# Substitutions in a minibinder against a RES domain-containing protein

The target was a RES domain-containing protein from Gemmatimonadota: MLAWRVCKARYPAYDGTGAMLWGARWNSPGHPIIYATDSFAGAILELLAHSARPRTLPREPHHGIEIEIPDDLIEVVDPAAVPGWEGKASRSARAFGDAWLAEQRSAVLLVPALPCRPVGRNVLINPAHPDAERISPGPPFPVPWDERLF

The starting minibinder was: SEFNFNFEEDEDFDYDEDYQKAFIAYIVLKYVKNGKLSEEDKAEFREVVKMVPGIEIESDEELEKRVKFLVSYALNNEEIKKYFDLYEKYR

Every structure and binding outcome below came from prediction, not measurement.

## Trial 1

With E56D, E62D and F69L, predicted affinity was far lower, and the binder could not be placed reliably. In its third helix, Glu62 had formed a salt bridge with target Arg94, and Phe69 had covered target Met20, Leu21, Pro29 and Gly30. Loop residue Glu56 had only grazed the target. The shorter replacements may have fallen short of these partners.

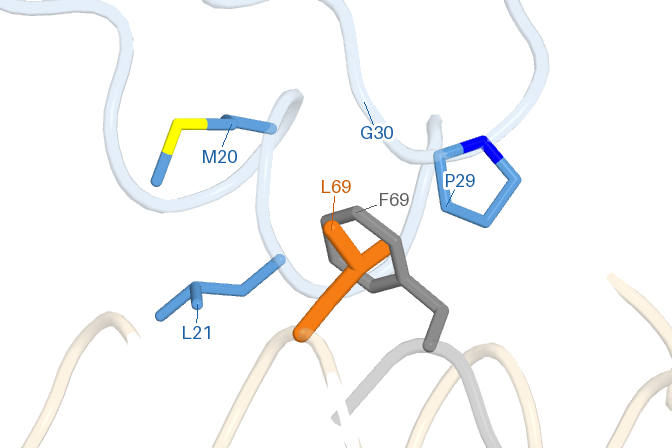
F69L beside target Met20, Leu21, Pro29 and Gly30, with the old side chain gray, the new one orange and the target blue. Here and below, any dashes link polar atoms that lie close in one sampled model; the text follows the consensus of the predictions, so the two can differ.

## Trial 2

K33E and A43K left the modelled interface about as good as before. Neither position, in the binder's first and second helices respectively, touched the target consistently before or after, which probably explains why altered charges were tolerated.

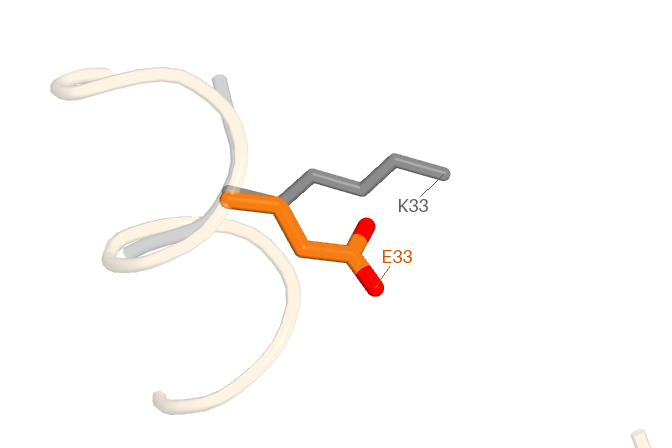
K33E, with no target residue near enough to draw.

## Trial 3

The E9D, P53L variant came out ahead in the prediction and became the parent sequence. In the binder's second helix, Pro53 had rested against target His50, whereas leucine lay against target Trp22, Gly23 and Ala24. Binder Asp12 also gained a salt bridge to target Arg59. Loop position 9 stayed out of contact, so the repacking is a plausible but untested cause.

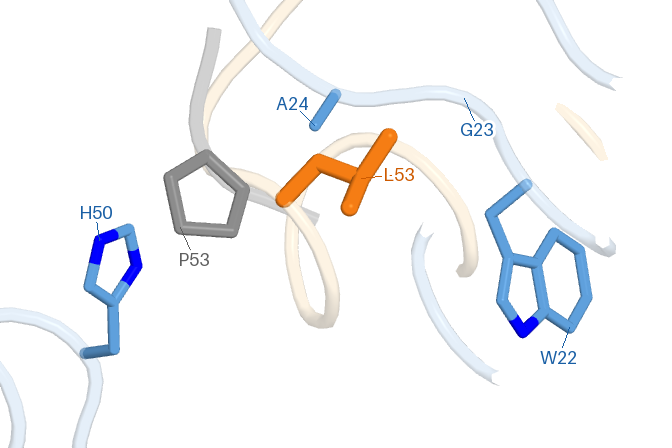
P53L with target Trp22, Gly23, Ala24 and His50.

## Trial 4

D18F and F23K made the modelled interaction much weaker, leaving no dependable binding geometry. In the binder's first helix, Asp18 had paired with target Arg10 and hydrogen-bonded to target Tyr11, while Phe23 had met target Trp22. Phenylalanine cannot form a salt bridge, and a charged lysine probably suited the tryptophan's ring poorly.

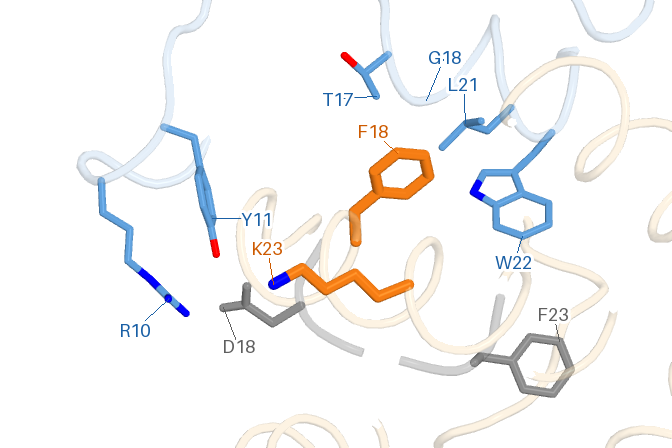
D18F and F23K near target Arg10, Tyr11, Leu21 and Trp22.

## Trial 5

After I24V and I55W, the modelled interface deteriorated sharply and the binder's position became uncertain. Its first-helix Ile24 had touched target Leu21 and Trp22, and its loop residue Ile55 had touched target Ser90. Valine may have left a gap, or tryptophan may have crowded the loop.

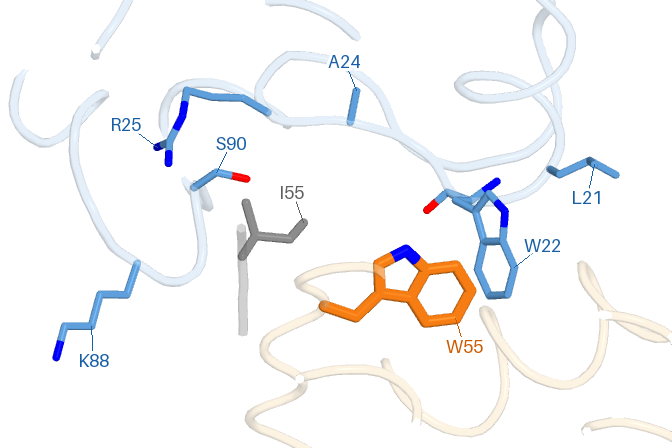
I55W laid onto the earlier pose, near target Trp22, Ala24, Arg25, Lys88 and Ser90.

## Trial 6

A22V, K36S and L53S raised predicted affinity and were carried forward. Binder positions 22 (first helix) and 36 (loop) made no lasting target contact. Ser53 only brushed the target, while binder Leu70 regained contact with target Trp22. The contacts did not clearly explain the gain, but leucine's bulk at 53 appeared unnecessary.

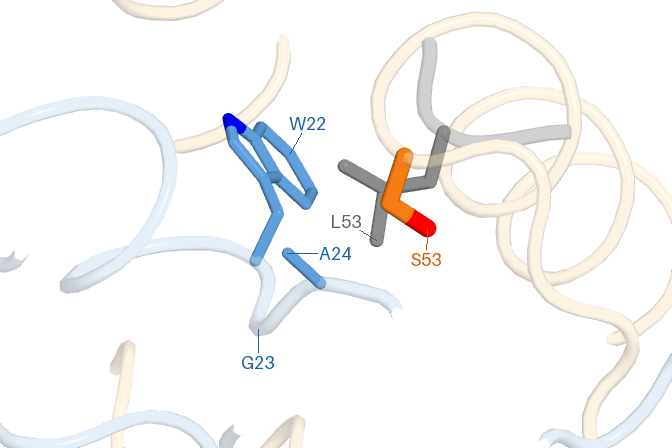
L53S beside target Trp22, Gly23 and Ala24.

## Trial 7

E17A with E56R finished level with the parent sequence in the prediction. In the binder's first helix, Ala17 still touched target Tyr11. Binder Arg56 kept the backbone-to-backbone hydrogen bond with target Lys88, a bond that needs no particular side-chain charge.

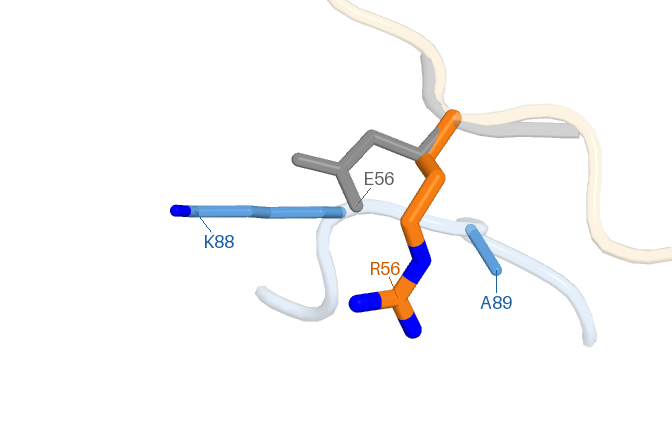
E56R beside target Lys88 and Ala89.

## Trial 8

For D14E, V48A and S53N, predicted affinity hardly moved. The binder's loop residue Glu14 preserved the salt bridge to target Lys8, and second-helix Ala48 still reached target Trp22. Binder Asn53 added hydrogen bonds to the backbone of target Trp22 and Gly23, perhaps offset by binder Leu70 losing that tryptophan.

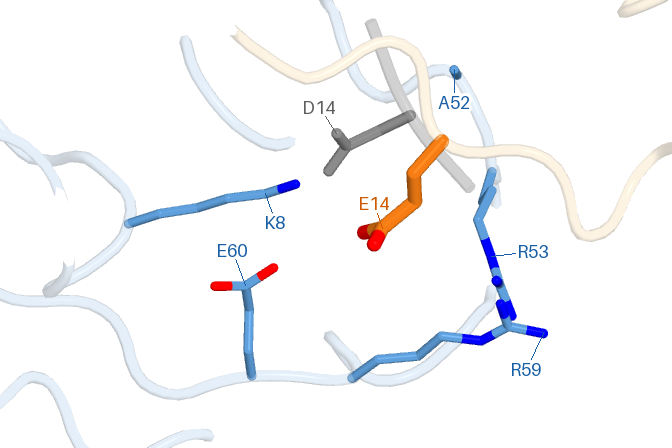
D14E among target Lys8, Ala52, Arg53, Arg59 and Glu60.

## Trial 9

F23E and L70A put the design far behind in the prediction, with no trustworthy placement. Binder Phe23 and third-helix Leu70 had both lain against target Trp22, with Leu70 also meeting target Leu21. Adding charge and removing bulk probably spoiled this hydrophobic enclosure. As in trial 4, a charge at 23 accompanied a large loss, though never alone.

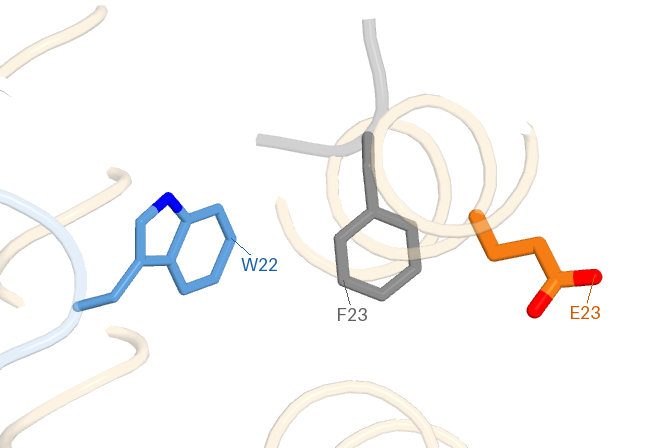
F23E laid onto the earlier pose beside target Trp22.

## Trial 10

D16E, D18S and V52Q produced a modelled interaction of similar strength. The binder's loop residue 16 lost its salt bridges to target Lys8 and Arg10, and Ser18 lost its hold on Arg10 too. In the second helix, Gln52 still touched target Trp22. These probably exposed charge pairs seemed dispensable, as expected where water competes for them.

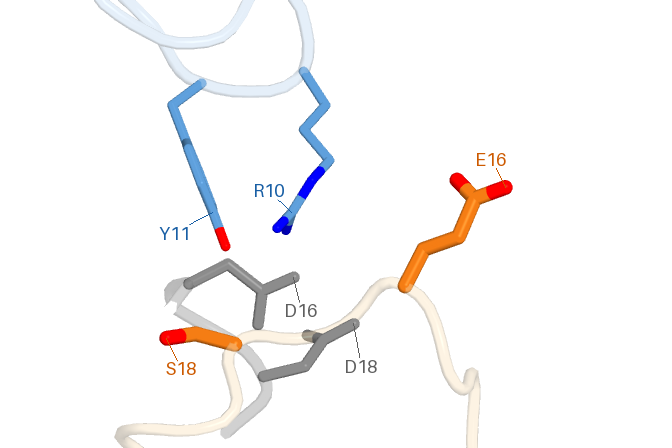
D16E and D18S near target Arg10 and Tyr11, with the old binder laid onto the new pose.

## Trial 11

With E11M and M51F, the modelled interface neither improved nor deteriorated appreciably. The binder's loop residue 11 traded a salt bridge with target Arg59 for a backbone hydrogen bond. In the second helix, Met51 had touched target Ala52, and phenylalanine extended this to target His50 and Ser51 without net benefit.

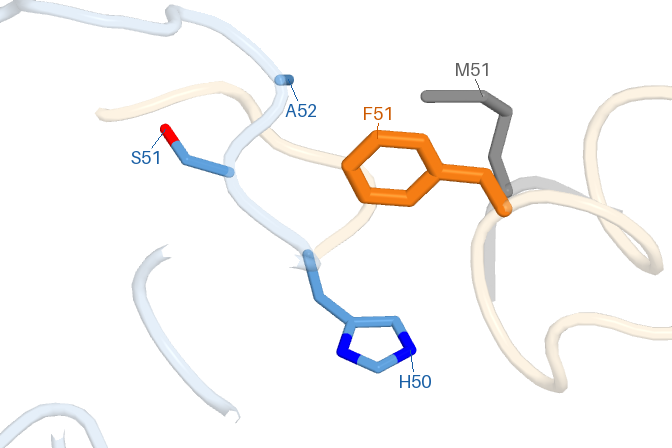
M51F against target His50, Ser51 and Ala52.

## Trial 12

D14K and I80G made the modelled interaction stronger, giving a new parent sequence. Binder Lys14 gave up the salt bridge to target Lys8 and merely skimmed target Ala52, while fourth-helix position 80 stayed away from the interface. Binder Asp12 gained a backbone hydrogen bond to target Lys8, and binder Asp16 and Asp18 engaged target Tyr11 more fully. The acidic loop may have settled better with less negative charge, although neither substitution was tested alone.

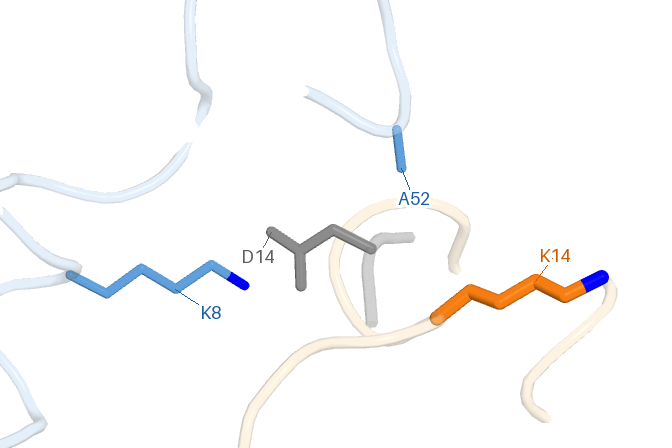
D14K near target Lys8 and Ala52.

## Trial 13

D12E, I24W and E56W lowered predicted affinity greatly. Binder residue 12 left target Lys8 for target Arg53, and hydrogen bonds to target Tyr11 disappeared. Binder Trp24 touched target Trp22 but no longer Leu21, while binder Trp56 kept the backbone bond to target Lys88. Together with trial 5, this suggested that position 24 needed isoleucine's particular shape.

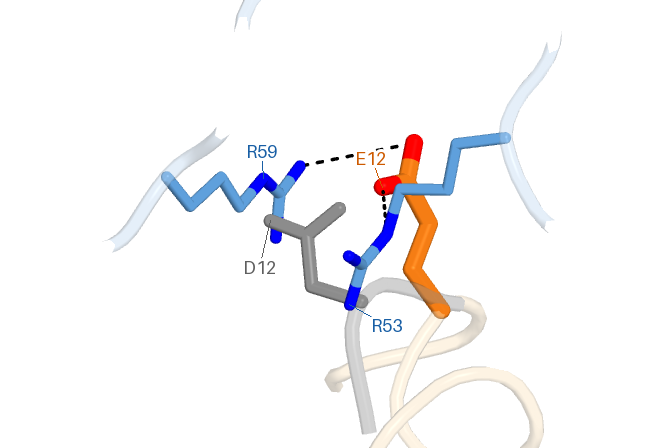
D12E near target Arg53 and Arg59, with the old binder laid onto the new pose.

## Trial 14

The combination D16E, Q20P and E56T fell behind in the prediction. Binder Glu16 kept target Lys8 but exchanged Arg10 and Tyr11 for the backbone of Ala52 and Arg53. In the binder's first helix, Pro20 lost glutamine's hydrogen bond to target Trp22, and Thr56 in the loop preserved its contacts. Since D16E had been tolerated earlier, the helix-disrupting proline was the likelier cause.

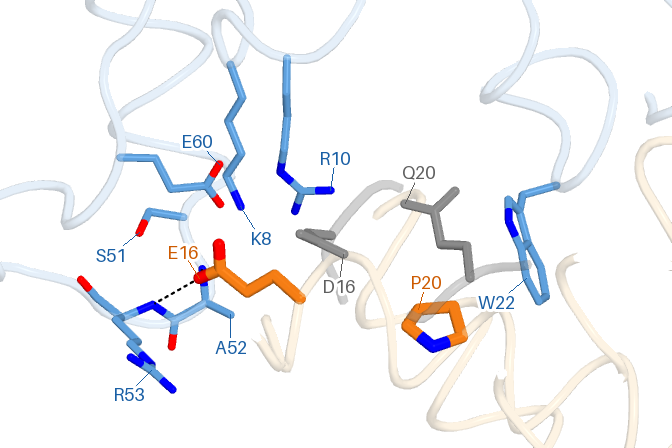
D16E and Q20P with target Lys8, Arg10, Trp22, Ala52 and Arg53.

## Trial 15

D18M and E58Y left predicted affinity essentially unchanged. Binder Met18 lost the salt bridge to target Arg10. The binder's loop residue Tyr58 lost the one to target Arg91 but still lay against Ala89 and Arg91, so packing may have sufficed there. Tolerance of serine and methionine at 18 also pointed toward F23K in trial 4.

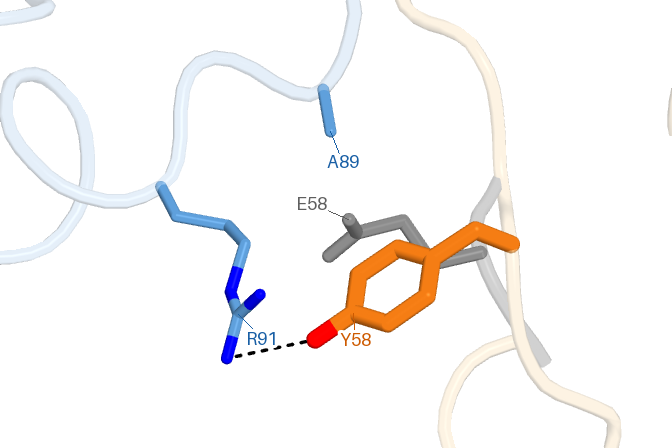
E58Y against target Ala89 and Arg91.

## Trial 16

With E17Y, S53L and I55F, the modelled interface deteriorated. Binder Tyr17 still met target Tyr11, and binder Leu53 met target Trp22. Binder Phe55 kept target Ala89 but exchanged Ala24 and Arg25 for Lys88, and the salt bridge from binder Glu62 to target Arg94 vanished. As in trial 5, an aromatic ring may have fitted poorly at 55, though reversing L53S could also have contributed.

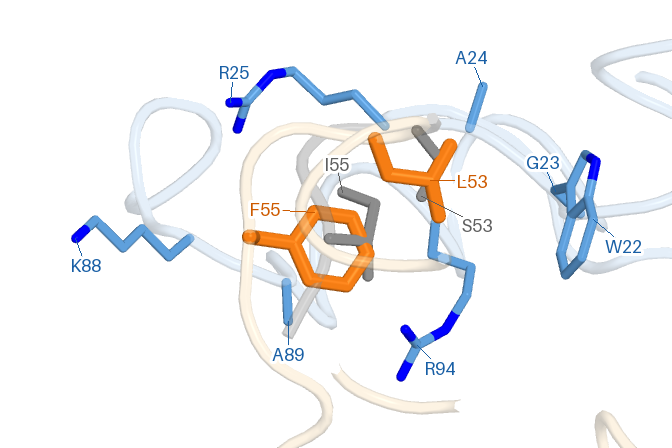
I55F and S53L near target Trp22, Ala24, Arg25, Lys88 and Ala89.

## Trial 17

E17D, Q20M and E56K gave a weaker modelled interaction. Binder Asp17 and Lys56 kept their partners, target Tyr11 and Lys88. Binder Met20 touched target Trp22 but could not replace glutamine's hydrogen bond, and bonds to target Lys8 and Tyr11 also disappeared. Both replacements of Gln20 thus accompanied a decline, suggesting that its amide mattered.

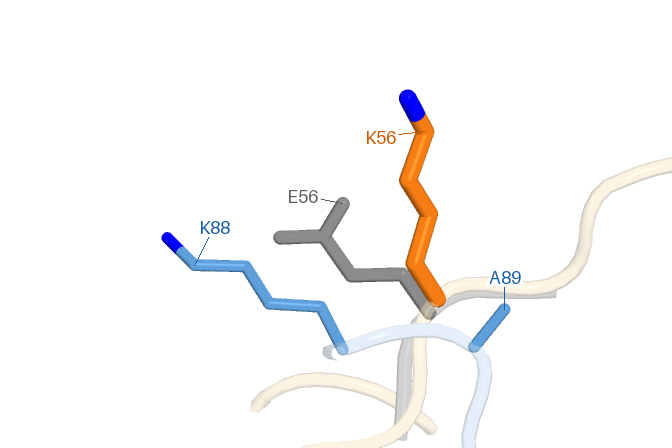
E56K beside target Lys88 and Ala89.

## Trial 18

After G54P, E62R and F69N, predicted affinity was lower and the binder shifted. Its loop residue 54, previously in faint contact, now rested on target Ala24. Binder Arg62 lost the salt bridge to target Arg94, which would repel it, and binder Asn69 left the patch of target Met20, Pro29 and Gly30. Binder Phe23 and Phe45 also lost target Trp22. Positions 62 and 69 had changed together in trial 1 too, so their effects remained entangled.

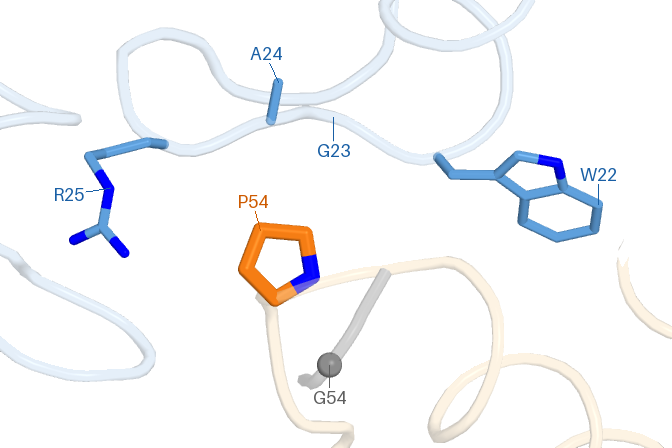
G54P near target Trp22, Gly23, Ala24 and Arg25, with the old binder laid onto the new pose.

## What the target wants from a binder

The best design, from trial 12, carried E9D, D14K, A22V, K36S, P53S and I80G. It came out far ahead of the start in the prediction, with a confidently modelled interface.

Its sequence was: SEFNFNFEDDEDFKYDEDYQKVFIAYIVLKYVKNGSLSEEDKAEFREVVKMVSGIEIESDEELEKRVKFLVSYALNNEEGKKYFDLYEKYR

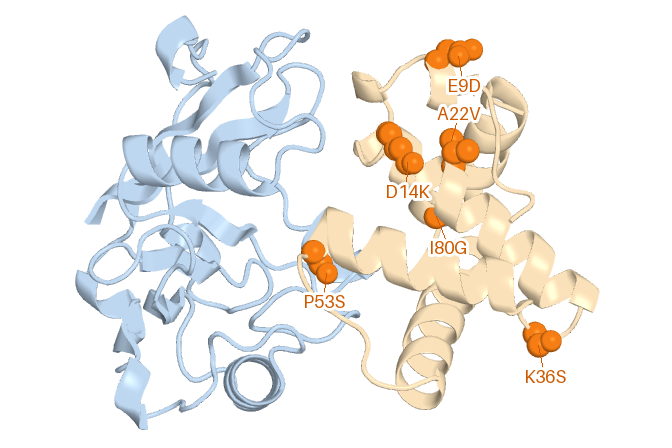
The final complex, with the target pale blue, the binder pale orange and side chains that differ from the start as orange spheres.

The predictions favored a hydrophobic enclosure for target Trp22 and Leu21, built from binder Phe23, Ile24, Phe45, Val48, Val49, Val52 and Leu70, with hydrogen bonds from Gln20 and Arg66. Binder Phe69 and Tyr73 extended the aromatic cover over target Met20. Alongside, the best design kept the branched Ile55, a backbone bond from position 56 to target Lys88, and an acid at 62 facing target Arg94.

Binder Asp12, Asp16 and Asp18 engaged target Lys8, Arg10 and Tyr11, but salt bridges there appeared negotiable, and small or polar side chains served at 53. The predictions argued against charge at 23, resizing Ile24, aromatics at 55, replacing Gln20, shrinking Phe69 or Leu70, and altering Glu62. Each of these cautions was inferred from substitutions made in combination.